# Side-chain replacements in a nanobody against a bacterial tRNA methyltransferase

A helical phenylalanine, preceded by a tryptophan and a proline, lay at the centre of the site studied here. The target was a putative bacterial tRNA (cytidine(34)-2'-O)-methyltransferase, and the binder was a nanobody.

Target sequence: MHIVLVEPEIPQNTGSIARLAAATGSPLHLVGELGFSLEDRYLKRAGLDYWPFVDLYTHDDFADFVAEVEPSALFGFSTHAQRSYTEARYNEGDALIFGSESRGLPAELKQSLDPLWHIPMPGTGVRSLNLANAVSIVLYEGLRQLAVV

Starting nanobody: QVQLQESGGGLVQAGGSLRLSCATSTHLDSDYIVAWFRQAPGKEREFVAVLLLYSGITDYANSVKNRFTISRDNAKNTVYLQMNSLKPEDTAVYYCAARLLGPNVHRPERYDNWGQGTQVTVSS

A model of the two together, with the target as the first chain:
């Protein structure tokens, strides 16, 4: 399964997701303008034992991602969506698409990815999950459905 | 600029062993990654093995796992590829390559220092 981060802003979140990607053999795609440099000191030092093994791609925009990768299906995640991430049926080659930490997915991309999916949060006092946590939850549901975990 | 020179290739019968050497022109510091790639006729270069000089962590292509071993002799500025239980499918030109630490260690286009290659031929 492909992990896709659209305009990620926080290097610590991308670093955590990169470790997850390496551990699961999942290609990691960074799309559009990043809020940090790939040469960021945190990414390099935190990942000395795993960073080389990340299967990393960068794309100028989402259309370039689709054209170059040709994912089997596209799943967009947003806190405002009505369908639970567990209701989706995931397959090999599918793309799991997450927006930036501060703004989520761009509006035009949300429209093209309809239907969107969300992670239910039964508690109160929190409006959204940390990006790295959200990616981990959805990826492992996909891997569970594929009987890989 | 790092210069790499492979040696130790040759003709060997199936089931045999060879040790390839990759001599570096200078001592590579711990920020380097050294890898072996190979290219069979009509095919693209493929990953064989990698050694992270900082940590000593290694990785191998599935097709060579448990048969090939990458190692380093710091005193001689040399990285080795020990190839055991050789198969005709292992026939290729073997290349040593080096780069600074970074992602995509299995992708040949991410390496900026290459040796000239050494031929390995495994007869059946």

Every structure and outcome below reflects how a prediction model saw the interface, and none was measured in a laboratory. Numbering is sequential along each chain and follows no antibody scheme.

The target site ran from helical G47, L48, D49, W51, P52 and F53, through loop residues V54 and D55, to strand residues L56 and Y57. The nanobody's CDR1 and CDR2 met the helical part, while CDR3 extended to the strand. Each variant carried replacements in the parent sequence, meaning the best nanobody so far.

## I57T/G102D

In CDR2, I57 rested against target D49 and F53, while G102 in CDR3 grazed target W51 and P52. Predicted affinity fell. T57 kept only the F53 contact, and D102 lay near target E39, so lost packing, charge repulsion or both may have been responsible.

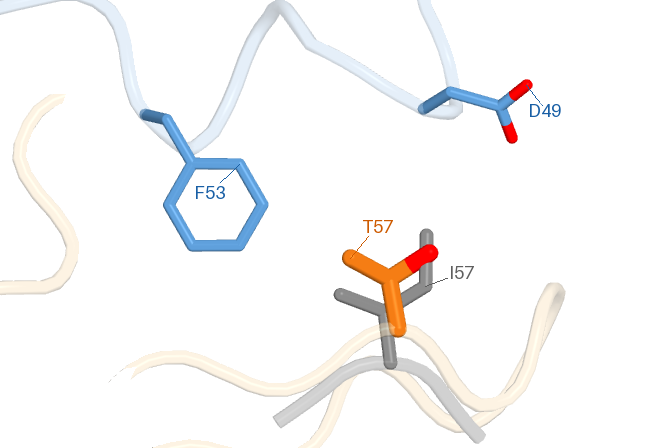
Binder I57T is shown by target D49 and F53, with the old side chain gray, the new one orange and target residues blue. The close-ups each come from a single predicted structure, whose polar contacts are dashed; a bond that most other predictions lack is treated as absent in the text.

## I33L/N104Y

I33 in CDR1 touched target P52. N104 in CDR3 formed backbone hydrogen bonds with target P52 and V54, and both contacted L56 and bonded to its backbone. The modelled interface deteriorated sharply, leaving no reliable pose. Tyrosine may have been too bulky where the two backbones met, although I33L could have contributed.

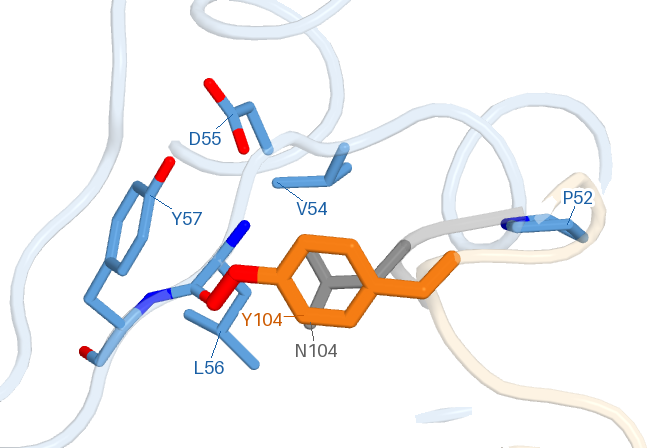
Binder N104Y appears with target P52, V54, D55, L56 and Y57.

## Y54V/N104T

Binder Y54 in CDR2 leaned on target L48, and N104 bonded to the target backbone. This variant was far inferior by the score and could not be placed with confidence. Threonine branches close to the main chain and perhaps disturbed the backbone pairing, but its effect was not separated from the valine's.

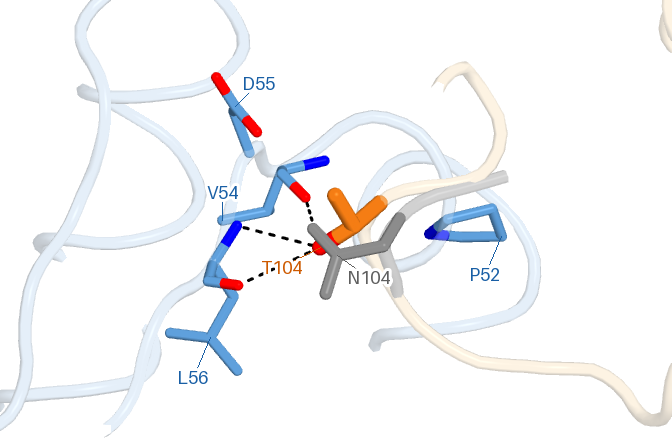
Binder N104T is drawn beside target P52, V54, D55 and L56.

## I57V/V105T/R107N

I57 covered target D49 and F53. In CDR3, V105 touched target P52 and F53 and bonded to the P52 backbone. R107 formed a salt bridge with target D55, bonded to the L56 backbone and lay against Y57.

Predicted affinity dropped steeply, and no dependable pose emerged. Trimming nonpolar surface while removing a charge pair probably weakened too much of the site at once.

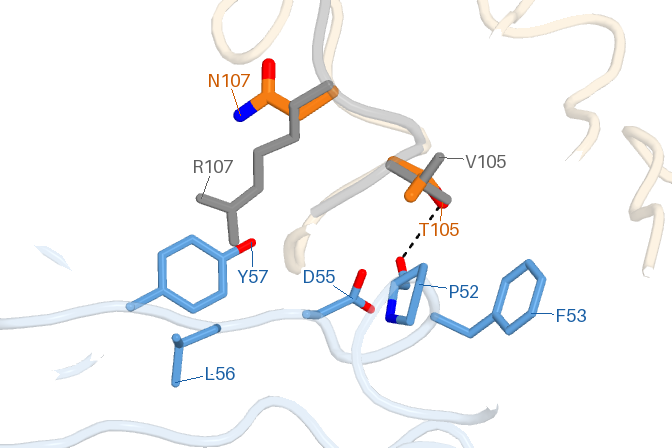
Binder V105T/R107N is shown with target P52, F53, D55, L56 and Y57.

## I33R/I57N/H106Y

I33 met target P52, I57 met target D49 and F53, and H106 in CDR3 only brushed F53. The variant underperformed badly in silico. Its position was too uncertain to read contacts from, but charged or polar groups plausibly suited the proline and phenylalanine rings less well than isoleucines did.

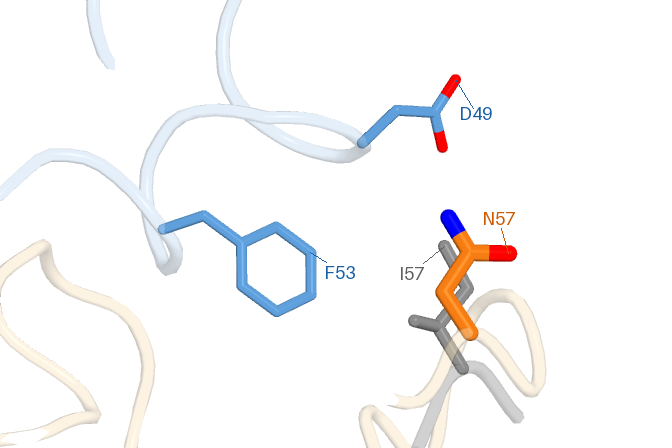
Binder I57N appears beside target D49 and F53.

## I57V/R107H

These replacements shortened I57, beside target D49 and F53, and exchanged R107, the charge partner of target D55. They were expected to reduce affinity. V57 lost D49. H107 hydrogen-bonded to D55 and retained target Y57, but gave up the salt bridge and the bond to target L56. Those losses apparently outweighed new packing between binder N104 and D55.

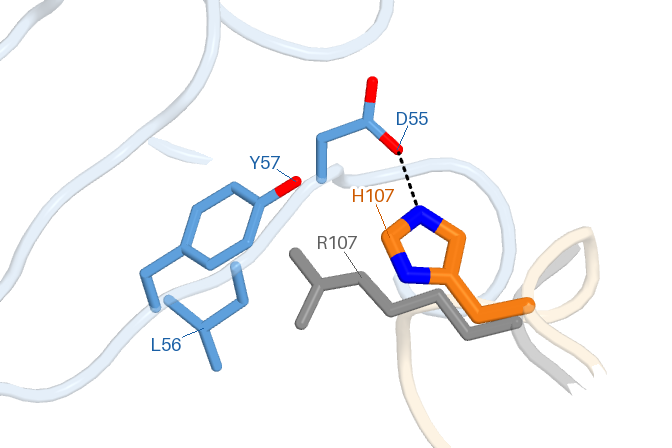
Binder R107H is drawn with target D55, L56 and Y57.

## I57P/P103V/N104S

I57 lay on target D49 and F53, P103 in CDR3 on target W51 and L56, and N104 along the target backbone. The result was inferior by the score.

P57 and V103 kept their predecessors' partners, and S104 preserved the hydrogen bonds but no longer packed against L56. Binder H106 settled onto F53, while I33 left target P52. Reduced packing or altered loop shape from the proline exchanges could explain the decline.

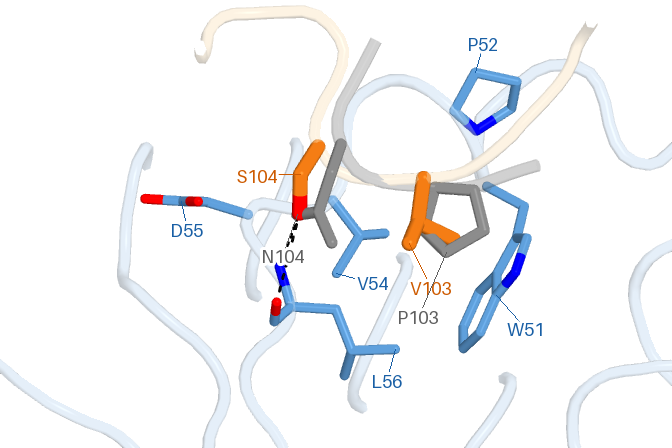
Binder P103V/N104S is shown with target W51, P52, V54, D55 and L56.

## L52Y/Y54K

Within CDR2, L52 sat against target P52 and F53, and Y54 against target L48. Predicted affinity fell drastically, with no trustworthy model of the complex. Tyrosine may have crowded the rings, or lysine may have been a poor neighbour for the nonpolar leucine.

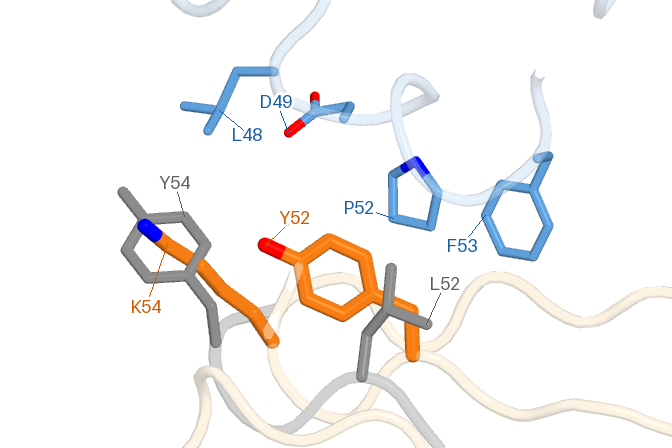
Binder L52Y/Y54K appears with target L48, D49, P52 and F53.

## V50T/P103S

V50 in CDR2 hardly reached target F53, whereas P103 pressed against target W51 and L56. The variant underperformed in silico. Its contacts were essentially unchanged and did not explain why, though losing proline's rigidity was one possibility.

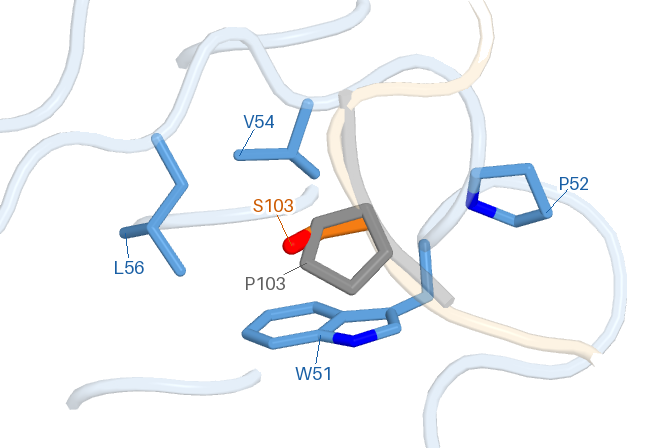
Binder P103S is drawn among target W51, P52, V54 and L56.

## D59L/P103I

D59 in CDR2 bordered target F53, and P103 bordered target W51 and L56. The modelled interface deteriorated severely, and the nanobody's placement became uncertain. Hydrophobic side chains can look attractive beside aromatic rings, but these may have fitted poorly or changed the shape of CDR3.

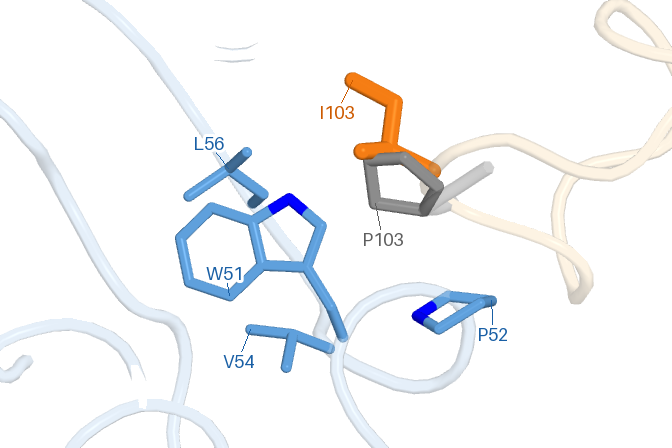
Binder P103I is shown near target W51, P52, V54 and L56.

## V105T/R110G

V105 contacted target P52 and F53, while R110 in CDR3 skimmed target L56. Predicted affinity declined. T105 added a hydrogen bond to the P52 backbone but lost F53, and G110 made no lasting contact. The new bond may not have repaid the cost of burying a hydroxyl, or glycine may have loosened the loop.

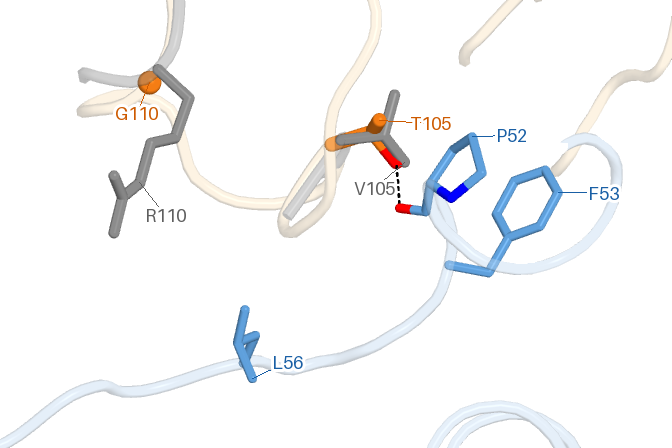
Binder V105T/R110G appears with target P52, F53 and L56.

## Y54T/V105A

Smaller residues replaced Y54, on target L48, and V105, on target P52 and F53. The variant was about level by the score, and the parent sequence was retained.

T54 only grazed target L48 and D49. A105 lost F53 but kept its packing and backbone bond with P52, while binder L52 gained contact with D49. Neither original side chain therefore seemed essential, although the new contact may have compensated.

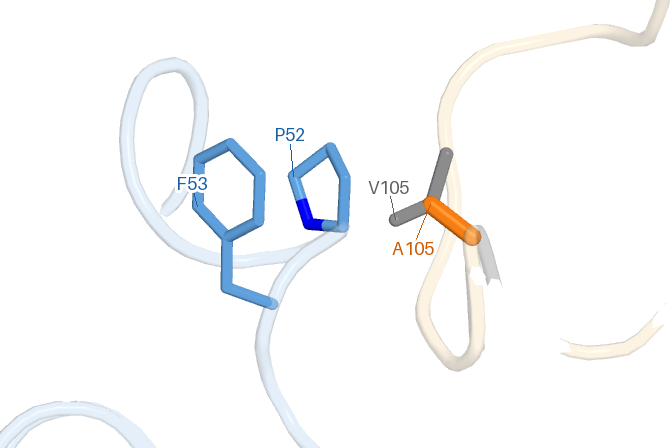
Binder V105A is drawn beside target P52 and F53.

## Y54F/N104L

Y54, next to target L48, lost its hydroxyl, and N104, bonded to target P52, V54 and L56, lost its amide. The pair was expected to reduce affinity greatly and yielded no credible pose. Because position 54 had tolerated a larger change, the likelier cause was leucine, whose side chain cannot form hydrogen bonds.

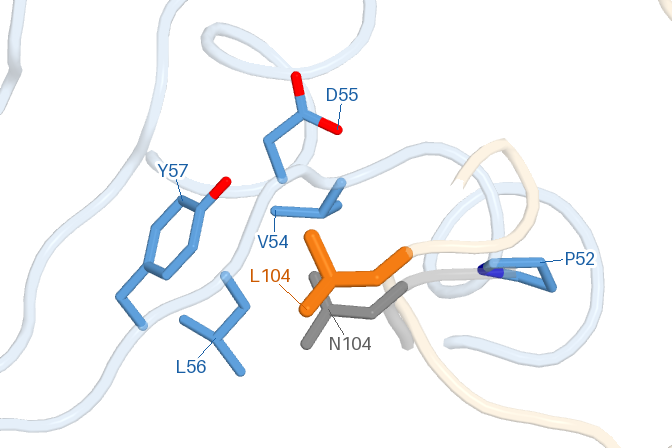
Binder N104L is shown with target P52, V54, D55, L56 and Y57.

## G102L/R107M

G102 lightly touched target W51 and P52, and R107 engaged target D55, L56 and Y57. This variant proved far inferior by the score, with its pose unresolved. Methionine could not reproduce arginine's polar bonds, and leucine may have strained a turn suited to glycine.

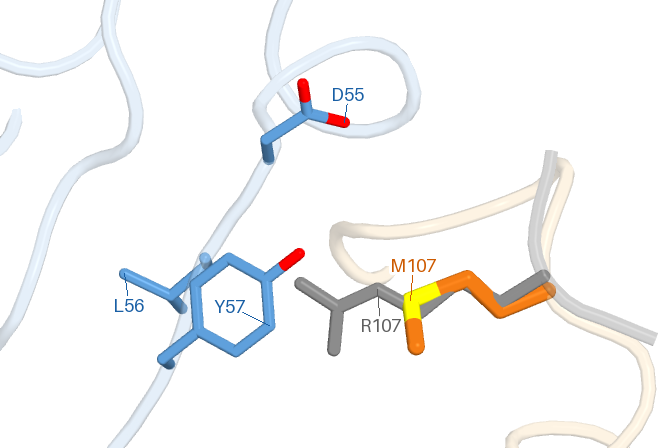
Binder R107M appears beside target D55, L56 and Y57.

## L101T/H106R

L101 in CDR3 rested on target L48 and P52, while H106 made marginal contact with target F53. Predicted affinity rose, and this variant became the parent sequence.

T101 shifted to target G47, touching it and hydrogen-bonding to its backbone. R106 still only brushed F53. Glycine leaves its backbone accessible to a short polar side chain, so the new bond was a plausible cause, though neither replacement was tested alone.

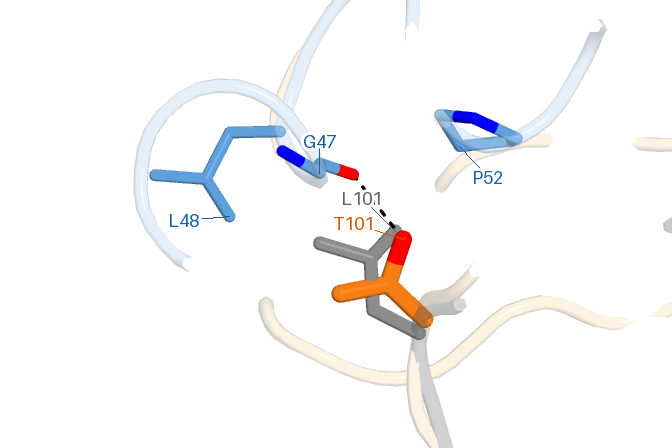
Binder L101T is drawn with target G47, L48 and P52.

## D59I/V105K

In the new parent sequence, D59 adjoined target F53, and V105 adjoined target P52 and F53. The variant underperformed heavily in silico and had no reliable placement. A long, charged lysine probably fitted poorly against those rings, although the loss of D59 could also have mattered.

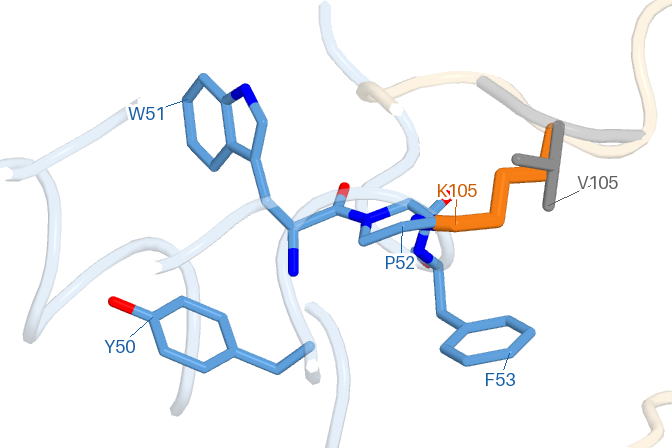
Binder V105K, laid onto the parent's pose, is shown with target Y50, W51, P52 and F53.

## I33V/I57L

I33 touched target P52, and in this parent I57 packed only against target F53. The modelled interface improved, so both replacements were carried forward.

L57 reached target D49 as well as F53, V33 had no persistent contact, and binder R106 gained a hydrogen bond to the F53 backbone. Leucine's different branching may have fitted this surface better, while the CDR1 contact appeared dispensable.

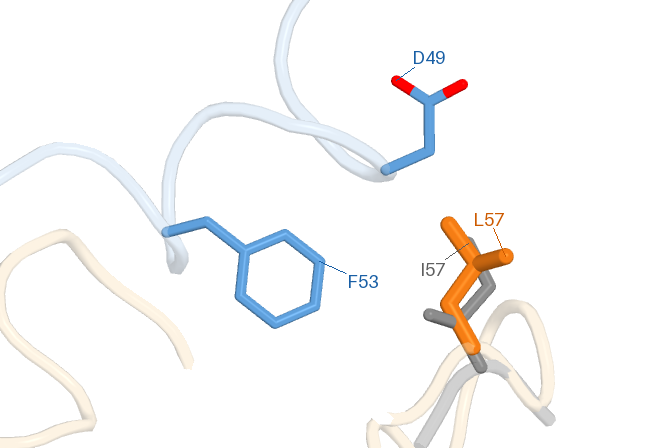
Binder I57L appears with target D49 and F53.

## Y54A/R107W/R110K

Y54 lay on target L48, and R110 grazed target L56. R107 paired with target D55, bonded to the L56 backbone, and both touched and hydrogen-bonded to target Y57. The variant outperformed the parent sequence in silico and took its place.

A54 still touched L48, and K110 had no stable partner. W107 packed against D55 and Y57 and hydrogen-bonded to D55, while binder R106 took over the salt bridge. Tryptophan probably supplied a broad packing surface while its neighbour preserved the charge pair, but the gain belonged to the replacements jointly.

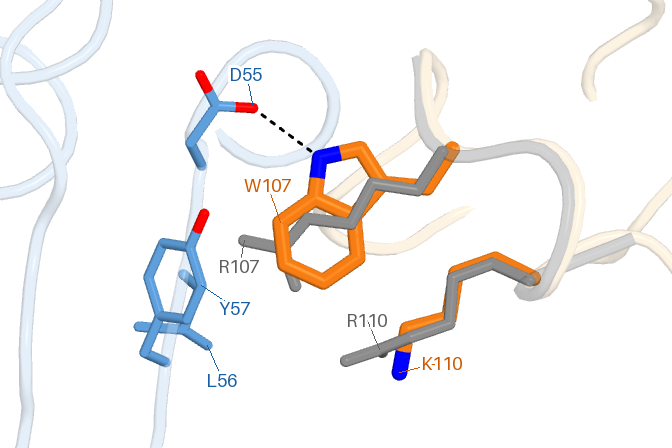
Binder R107W/R110K is shown beside target D55, L56 and Y57.

## The resulting nanobody

The best design overall carried I33V/Y54A/I57L/L101T/H106R/R107W/R110K. It was far superior to the start by the score, and its interface was predicted with confidence.

Final sequence: QVQLQESGGGLVQAGGSLRLSCATSTHLDSDYVVAWFRQAPGKEREFVAVLLLASGLTDYANSVKNRFTISRDNAKNTVYLQMNSLKPEDTAVYYCAARLTGPNVRWPEKYDNWGQGTQVTVSS

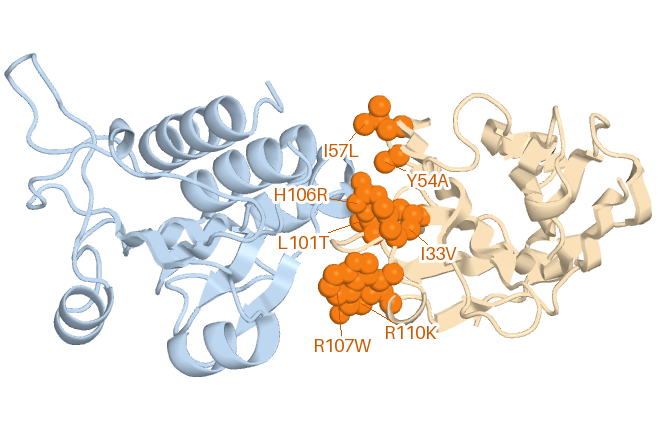
The whole final complex has the target in pale blue, the binder in pale orange and side chains that differ from the start as orange spheres.

## What this target wants from a binder

The predictions favored a CDR3 anchored to the target backbone, with N104 bonding to target P52, V54 and L56, and V105 to P52. Beside this anchor they favored proline at 103, against target W51 and L56, and a small nonpolar side chain at 105. In CDR2, leucines at 52 and 57 covered target D49 and F53, with binder D59 alongside. Position 54 could be small, and binder S55 bonded to the backbone of target L48.

At the edges, the preferred combination was threonine at 101 for the backbone of target G47, arginine at 106 for target F53 and D55, and tryptophan at 107 for target D55 and Y57.

Because replacements always came in groups, the cautions remain inferences. The predictions disfavored variants that replaced binder D59, G102, P103 or N104, put polar side chains at 57 or 105, or left target D55 without a positively charged partner.